The target is a transposase family protein from Limosilactobacillus reuteri.

Target sequence: MDNDTRTLLNLTDPHLNFPHHWLKYKTIKKVRLAQISCTLSYTPRACPNCGVINRGQILKYGFYQAKHKYGQFRAQPLMLLVKTQRFQCPDCHTTFNATSYLF

Starting minibinder: QRFDRVRVFEQGAMWVVAGENTARGRRAPLLARPLSDGSLEVRPSPRRATGRVARFRAEEFAGRDLREVLAEIFAALLN

A model of the two together, with the target as the first chain:
């Protein structure tokens, strides 16, 4: 995704990464829909469940696929398909997801 | 010492306020989330939550460093 498109769509979270083929269209119930795919990931600073500070022990733990209605793209409804990084905390034995202020 | 250090991190959609304690385990973190009206929602972690959700209006922390404000809130809730 080029910077002009990212700015126009207000996709300002730097933790969003877009694949080379980030845009596709599909028709659902006779409505054409724009779909933008991305990955949301970062290195967590702390576990939000138990408060342990991350010194390298918090592991990536697969992904959760999230779908978000995100306004319009070229006058068509836009859906963000966000591959959201999951993490596992070894100290409290729980999992948590990356989050973004955009959703 | 209860905590070696209180740390404030911006992480994803929220601020995580955590204490590190090498001798007595960890206190559950506070999670702070800015709301669209400019207020700040502060709550304990949902997995260990026995505390209440608190909401701070923008004027209560205007002109102050948010990291400093969150550290003060964390310290106050220890008492």
């Amino acid at each position: 995704m080029d910077n002009d498109t990212r700015t126009l769509l207000n996709l300002t979270d730097p933790h969003l990464n877009f694949p080379h083929h980030w845009l596709k269209y599909k028709t659902i119930k006779k409505v054409r829909l724009a779909q933008i795919s991305c990955t949301l990931s970062y290195t967590p600073r702390a576990c939000p469940n138990c408060g342990v500070i991350n010194r390298g022990q918090i592991l990536k733990y697969g992904f959760y696929q999230a779908k978000h209605k995100y306004g319009q793209f070229r006058a068509q409804p836009l859906m963000l398909l966000v591959k959201t990084q999951r993490f596992q905390c070894p100290d409290c034995h729980t999992t948590f997801n990356a989050t973004s202020y955009l959703f | 010492q209860r905590f070696d250090r209180v740390r404030v991190f911006e992480q994803g959609a929220m601020w995580v306020v955590a204490g590190e304690n090498t001798a007595r385990g960890r206190r559950a973190p506070l999670l702070a989330r800015p709301l669209s009206d400019g207020s700040l929602e502060v709550r304990p972690s949902p997995r260990r939550a026995t505390g209440r959700v608190a909401r701070f209006r923008a004027e209560e922390f205007a002109g102050r460093d948010l990291r400093e404000v969150l550290a003060e809130i964390f310290a106050a809730l220890l008492n």

All structures and effects on binding here are computed estimates, and none has been tested at the bench.

We began with F9→D, in the binder's first strand. Due to this substitution, the predicted interaction was severely undermined. F9 had rested against the target's R45, A46 and I53, and with aspartate there the binder could not be placed reliably. A short, charged side chain was probably a poor replacement for a broad, hydrophobic ring, and the starting design remained the running best.

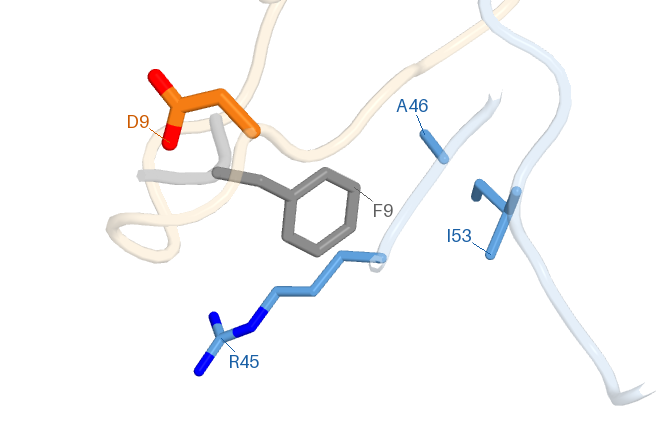
F9→D beside the target's R45, A46 and I53, with the old side chain gray, the new one orange and target residues blue. In every panel, a dashed line is a polar contact in that particular model; the text counts only contacts that most of the models share.

Following I73→A, in the helix, the binder was predicted to bind more strongly. Neither side chain kept in touch with the target. Elsewhere, binder R27 gained a salt bridge to target D91, while binder P29 left target N49. Any benefit was presumably indirect, and this variant became the running best.

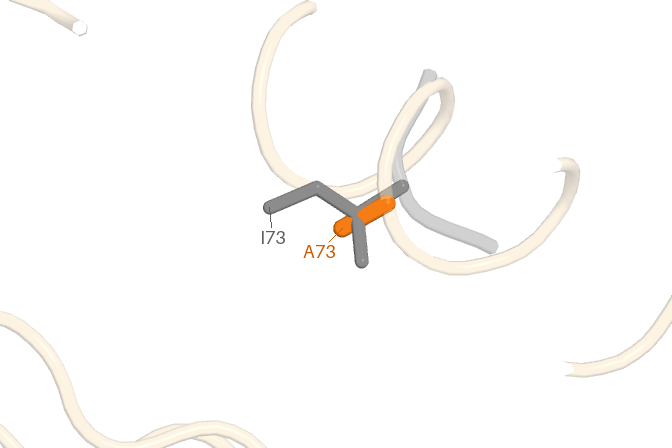
I73→A, with no target residue near enough to draw.

The R47→H variant, altered in a loop, was modeled as a worse binder than the running best. Arginine had lain along the target's N49 and T94, hydrogen bonding to N49 and the backbone of T95. Histidine merely leaned on N49, probably lacking the reach for the rest, and the binder's R27 lost its salt bridge too. Arginine stayed.

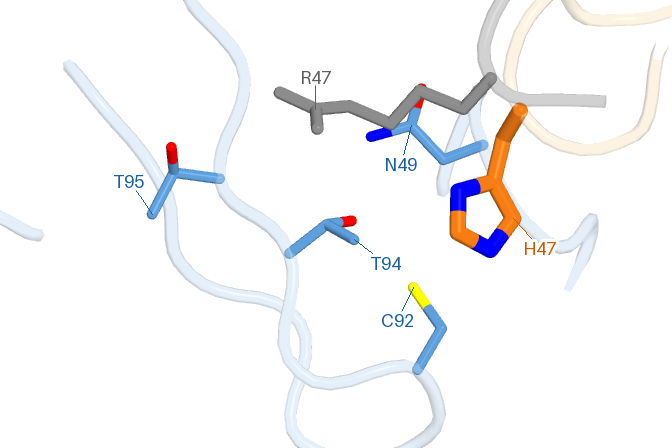
R47→H with the target's N49, C92, T94 and T95.

For F9→V together with S45→Y, the computation gave much weaker binding. No dependable arrangement of the complex emerged. The pair removed both the ring at binder position 9 and a small loop serine that had hydrogen bonded to the target's N49 and the backbone of P48. Either loss could have mattered, and neither substitution was kept.

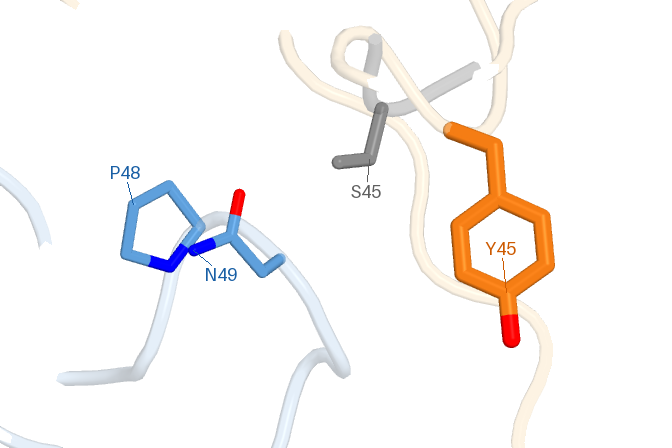
S45→Y with the target's P48 and N49.

Relative to the running best, F9→I seemed to disfavor the modeled complex. Isoleucine still met the target's R45 but no longer reached A46 or I53, and the salt bridge to target D91 passed from binder R27 to R26. Being hydrophobic was apparently not enough without the breadth of the ring, so phenylalanine stayed.

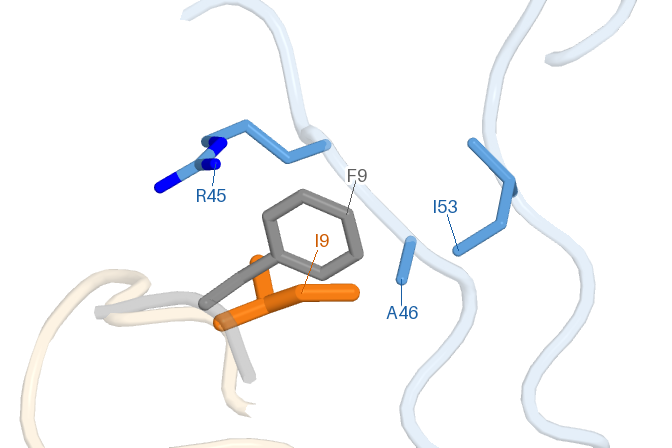
F9→I with the target's R45, A46 and I53.

With G25→R, in the third strand, the predicted interaction was undermined. Neither residue made a lasting contact with the target, so the cause was unclear. The bridge to target D91 again moved from binder R27 to R26, and binder R47 lost its bond to the backbone of target T95. Replacing flexible glycine may have shifted the strand, and we moved on without it.

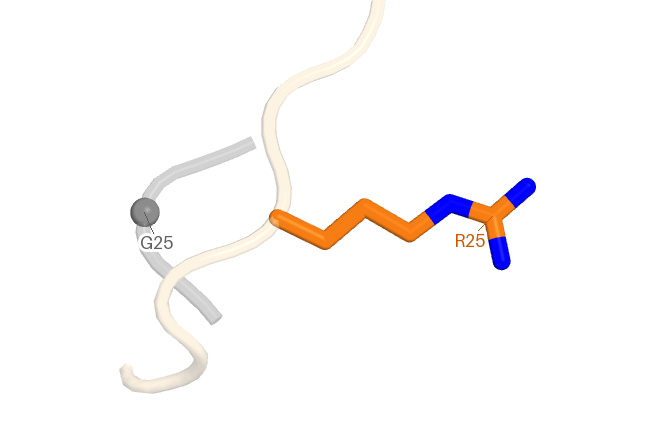
G25→R, with no target residue within drawing range.

Following Q11→N and L31→Y, in the first and third strands, the binder was expected to bind far more weakly. Q11 had nestled against the target's Y42 and P44 while hydrogen bonding to the backbone of R45 and A46, and L31 had touched target P48. The variant had no trustworthy placement. Asparagine may have been too short, or tyrosine too bulky; this step could not say which, and both were dropped.

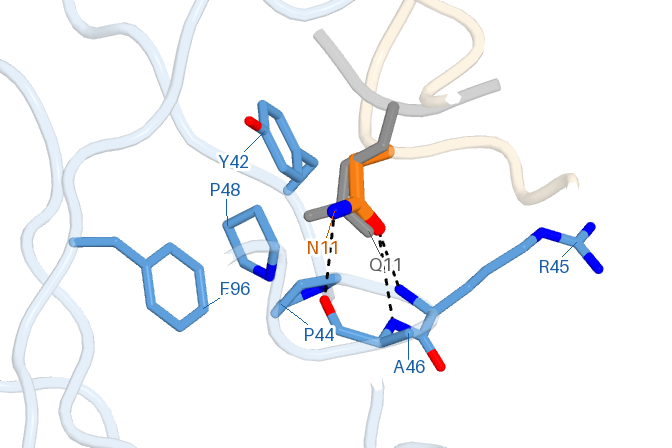
Q11→N with the target's Y42, P44, R45, A46, P48 and F96.

The S45→I variant came out as a much worse predicted binder than the running best. Isoleucine touched the target's N49 and G51 but had no hydroxyl to preserve serine's hydrogen bonds to P48 and N49. Binder F9 also slipped off target A46, and binder R7 off target I53. The spot appeared to suit a small, polar side chain, and serine remained.

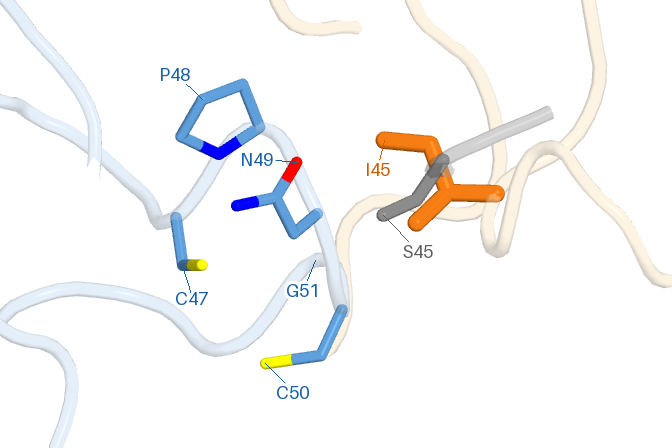
S45→I with the target's C47, P48, N49, C50 and G51, the old binder laid onto the new pose.

For L31→F, computed binding was much weaker. Leucine had sat against the target's P48, whereas with phenylalanine the model found no convincing way to dock. As with the tyrosine earlier, an aromatic ring may have been too large for the space, so leucine was retained.

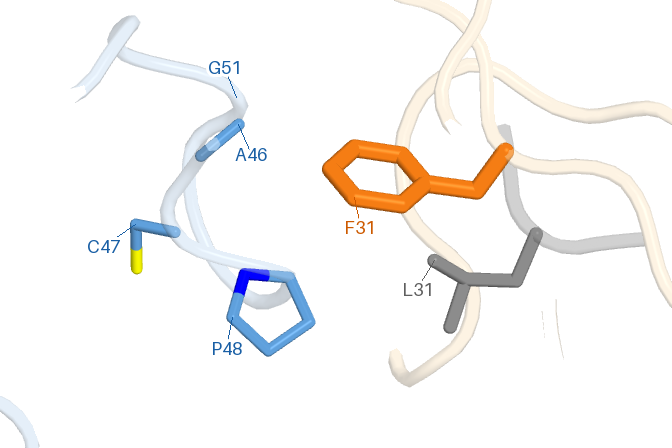
L31→F with the target's A46, C47, P48 and G51.

Relative to the running best, R27→K, in the third strand, was predicted to disfavor complex formation strongly. Arginine had covered the target's V52 and formed the salt bridge with D91, while lysine only grazed C50. The charge was unchanged, which suggested that arginine's length and flat tip mattered. Lysine was set aside.

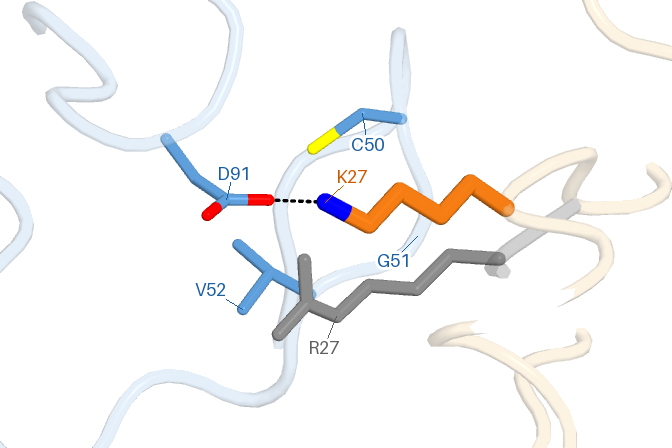
R27→K with the target's C50, G51, V52 and D91.

Due to A28→P and P29→H, further along that strand, the modeled interaction was badly undermined. Position 28 lost its faint contact with target C50. Histidine hydrogen bonded to the backbone of the target's P48 and G51, yet binder R7, F9 and A13 lost contact with target I53, A46 and S100, respectively. The histidine's bulk or the new proline's rigid backbone may have displaced the binder, and the pair was discarded.

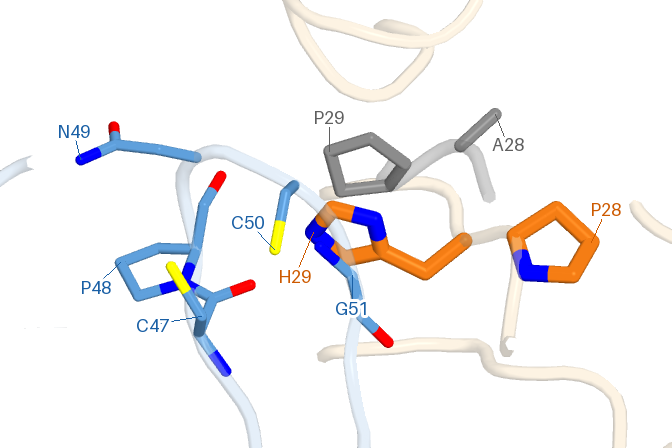
P29→H and A28→P with the target's C47, P48, N49, C50 and G51.

Following P29→A, the binder was predicted to bind more strongly. Proline had pressed against the target's P48, C50 and G51; alanine only brushed these and C47. Next door, however, binder A28 gained a backbone-to-backbone hydrogen bond with target C50. A smaller, less constrained residue perhaps let the strand settle against this loop, even though binder R7 lost target I53 and binder R47 lost its bond to target T95. This became the running best, carrying I73→A with it.

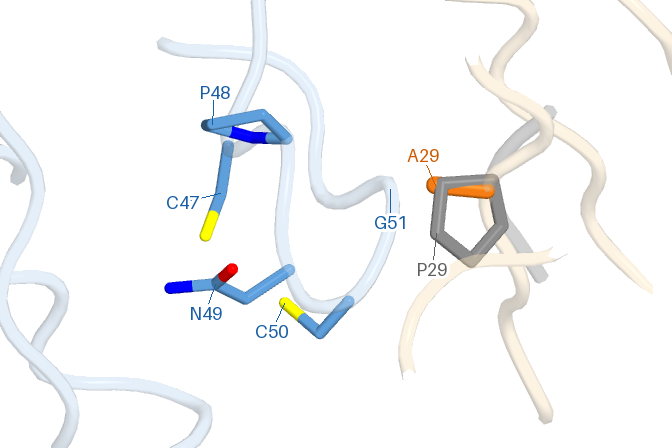
P29→A with the target's C47, P48, N49, C50 and G51.

The A29→R variant was computed to be a far worse binder than the running best. Alanine's light touch on the target loop gave way to a complex with no reliable placement. Taken with the histidine variant, this suggested that there was little room at binder position 29, and alanine stayed.

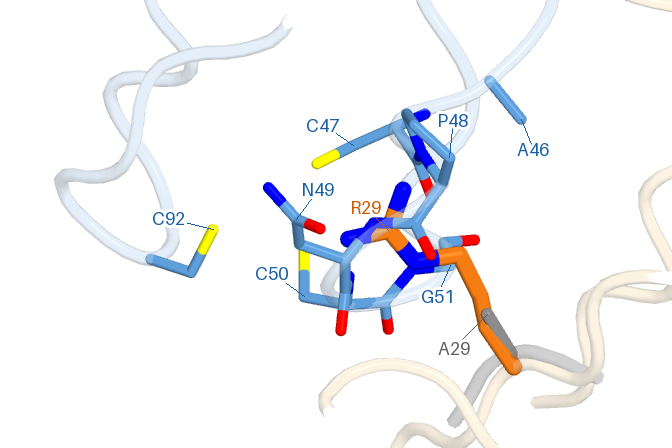
A29→R with the target's A46, C47, P48, N49, C50, G51 and C92, the variant laid onto the earlier design's pose.

For R7→Q in the first strand with R48→F in a loop, the computation gave tighter binding. Binder R7 had stood near the like charge of target R45, and neutral glutamine just skimmed target I53. Binder R48 had made no consistent contact, whereas phenylalanine settled against target C50, as did binder R47. Less repulsion and added hydrophobic contact could each have helped, but their shares could not be separated. The pair joined the running best, despite the loss of binder R27's salt bridge and binder A28's backbone bond.

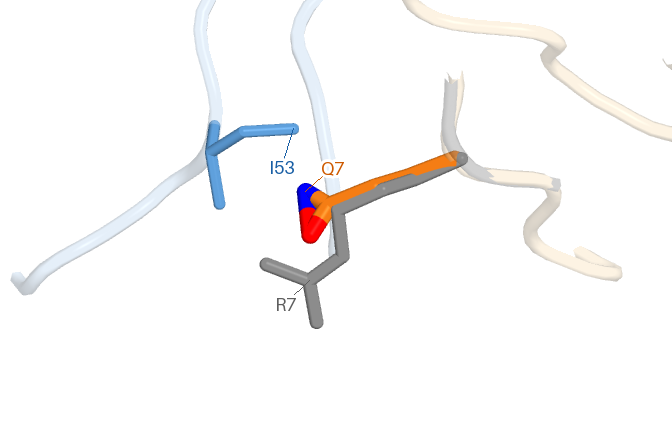
R7→Q with the target's I53.

Relative to the running best, Q11→H with G12→F was predicted to disfavor the complex heavily. The binder could no longer be positioned with any certainty. Histidine may have failed to reproduce glutamine's bonds to the target backbone, or phenylalanine may have crowded the loop where glycine had lain lightly against the target's Y42, T99 and Y101. Neither was carried forward.

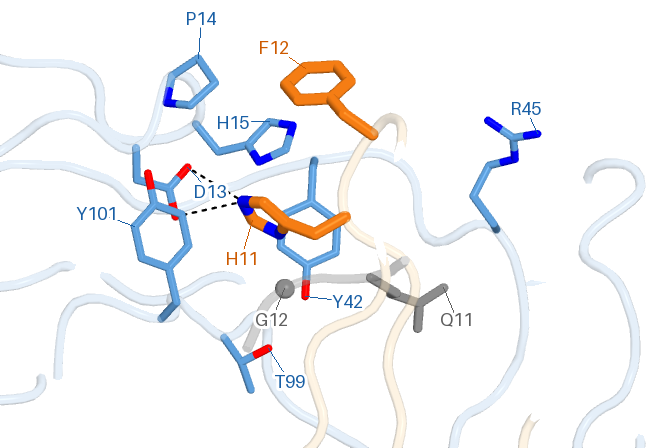
Q11→H and G12→F with the target's D13, P14, H15, Y42, R45, T99 and Y101.

Due to F9→L and Q11→L, the predicted interaction was greatly weakened. L9, like isoleucine before it, retained only the target's R45. L11 touched the target's P44 and P48, but lost Y42 and could not hydrogen bond to the backbone of R45 and A46. Both losses plausibly contributed, and the running best stood.

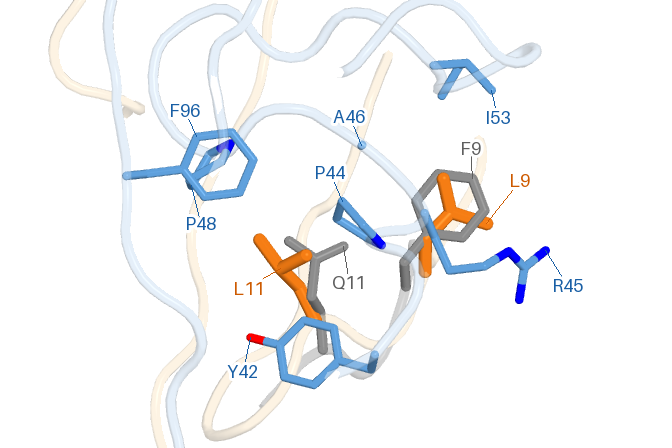
Q11→L and F9→L with the target's Y42, P44, R45, A46, P48, I53 and F96.

The best design overall therefore carried R7→Q, P29→A, R48→F and I73→A. It was predicted to bind far better than the starting design, with a confidently modeled interface.

Final sequence: QRFDRVQVFEQGAMWVVAGENTARGRRAALLARPLSDGSLEVRPSPRFATGRVARFRAEEFAGRDLREVLAEAFAALLN

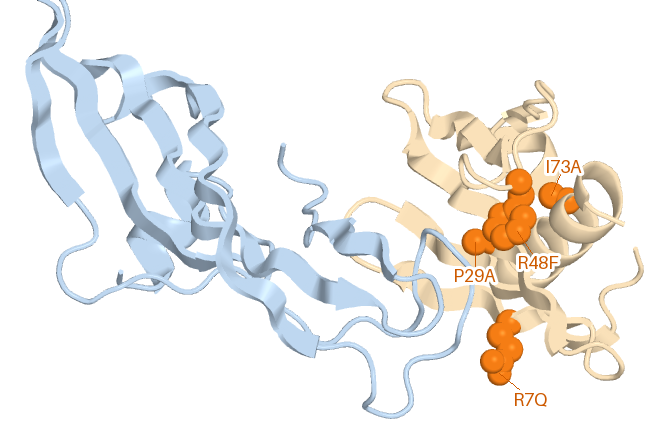
The final complex, with the target pale blue, the binder pale orange and the side chains that differ from the start as orange spheres.

So what did this target want? The predictions favored a binder fitted closely around the target's loop from Y42 to I53. At binder position 9 they favored a broad aromatic ring spanning the target's R45, A46 and I53. At 11 they favored glutamine, which reached the target backbone, although it was only ever replaced alongside another substitution. Binder A13, never varied, added a backbone hydrogen bond to target T99.

Around the target's P48 to G51, the preferred binder residues were modest in size: alanine at 29, leucine at 31 and a hydrogen-bonding serine at 45. Arginine did better than lysine at 27, where it lay against target V52, and better than histidine at 47, beside target N49. The salt bridge to target D91 appeared dispensable, since the best design lacked it. Neutral glutamine at 7 and phenylalanine at 48 were favored as a pair, and alanine at 73 helped for reasons the contacts left open.

The predictions argued against charged or aliphatic replacements for the ring at binder position 9, bulky side chains at 29, 31 and 45, arginine at 25, and giving up the hydrogen bonds from 11 and 45 to the target's backbone.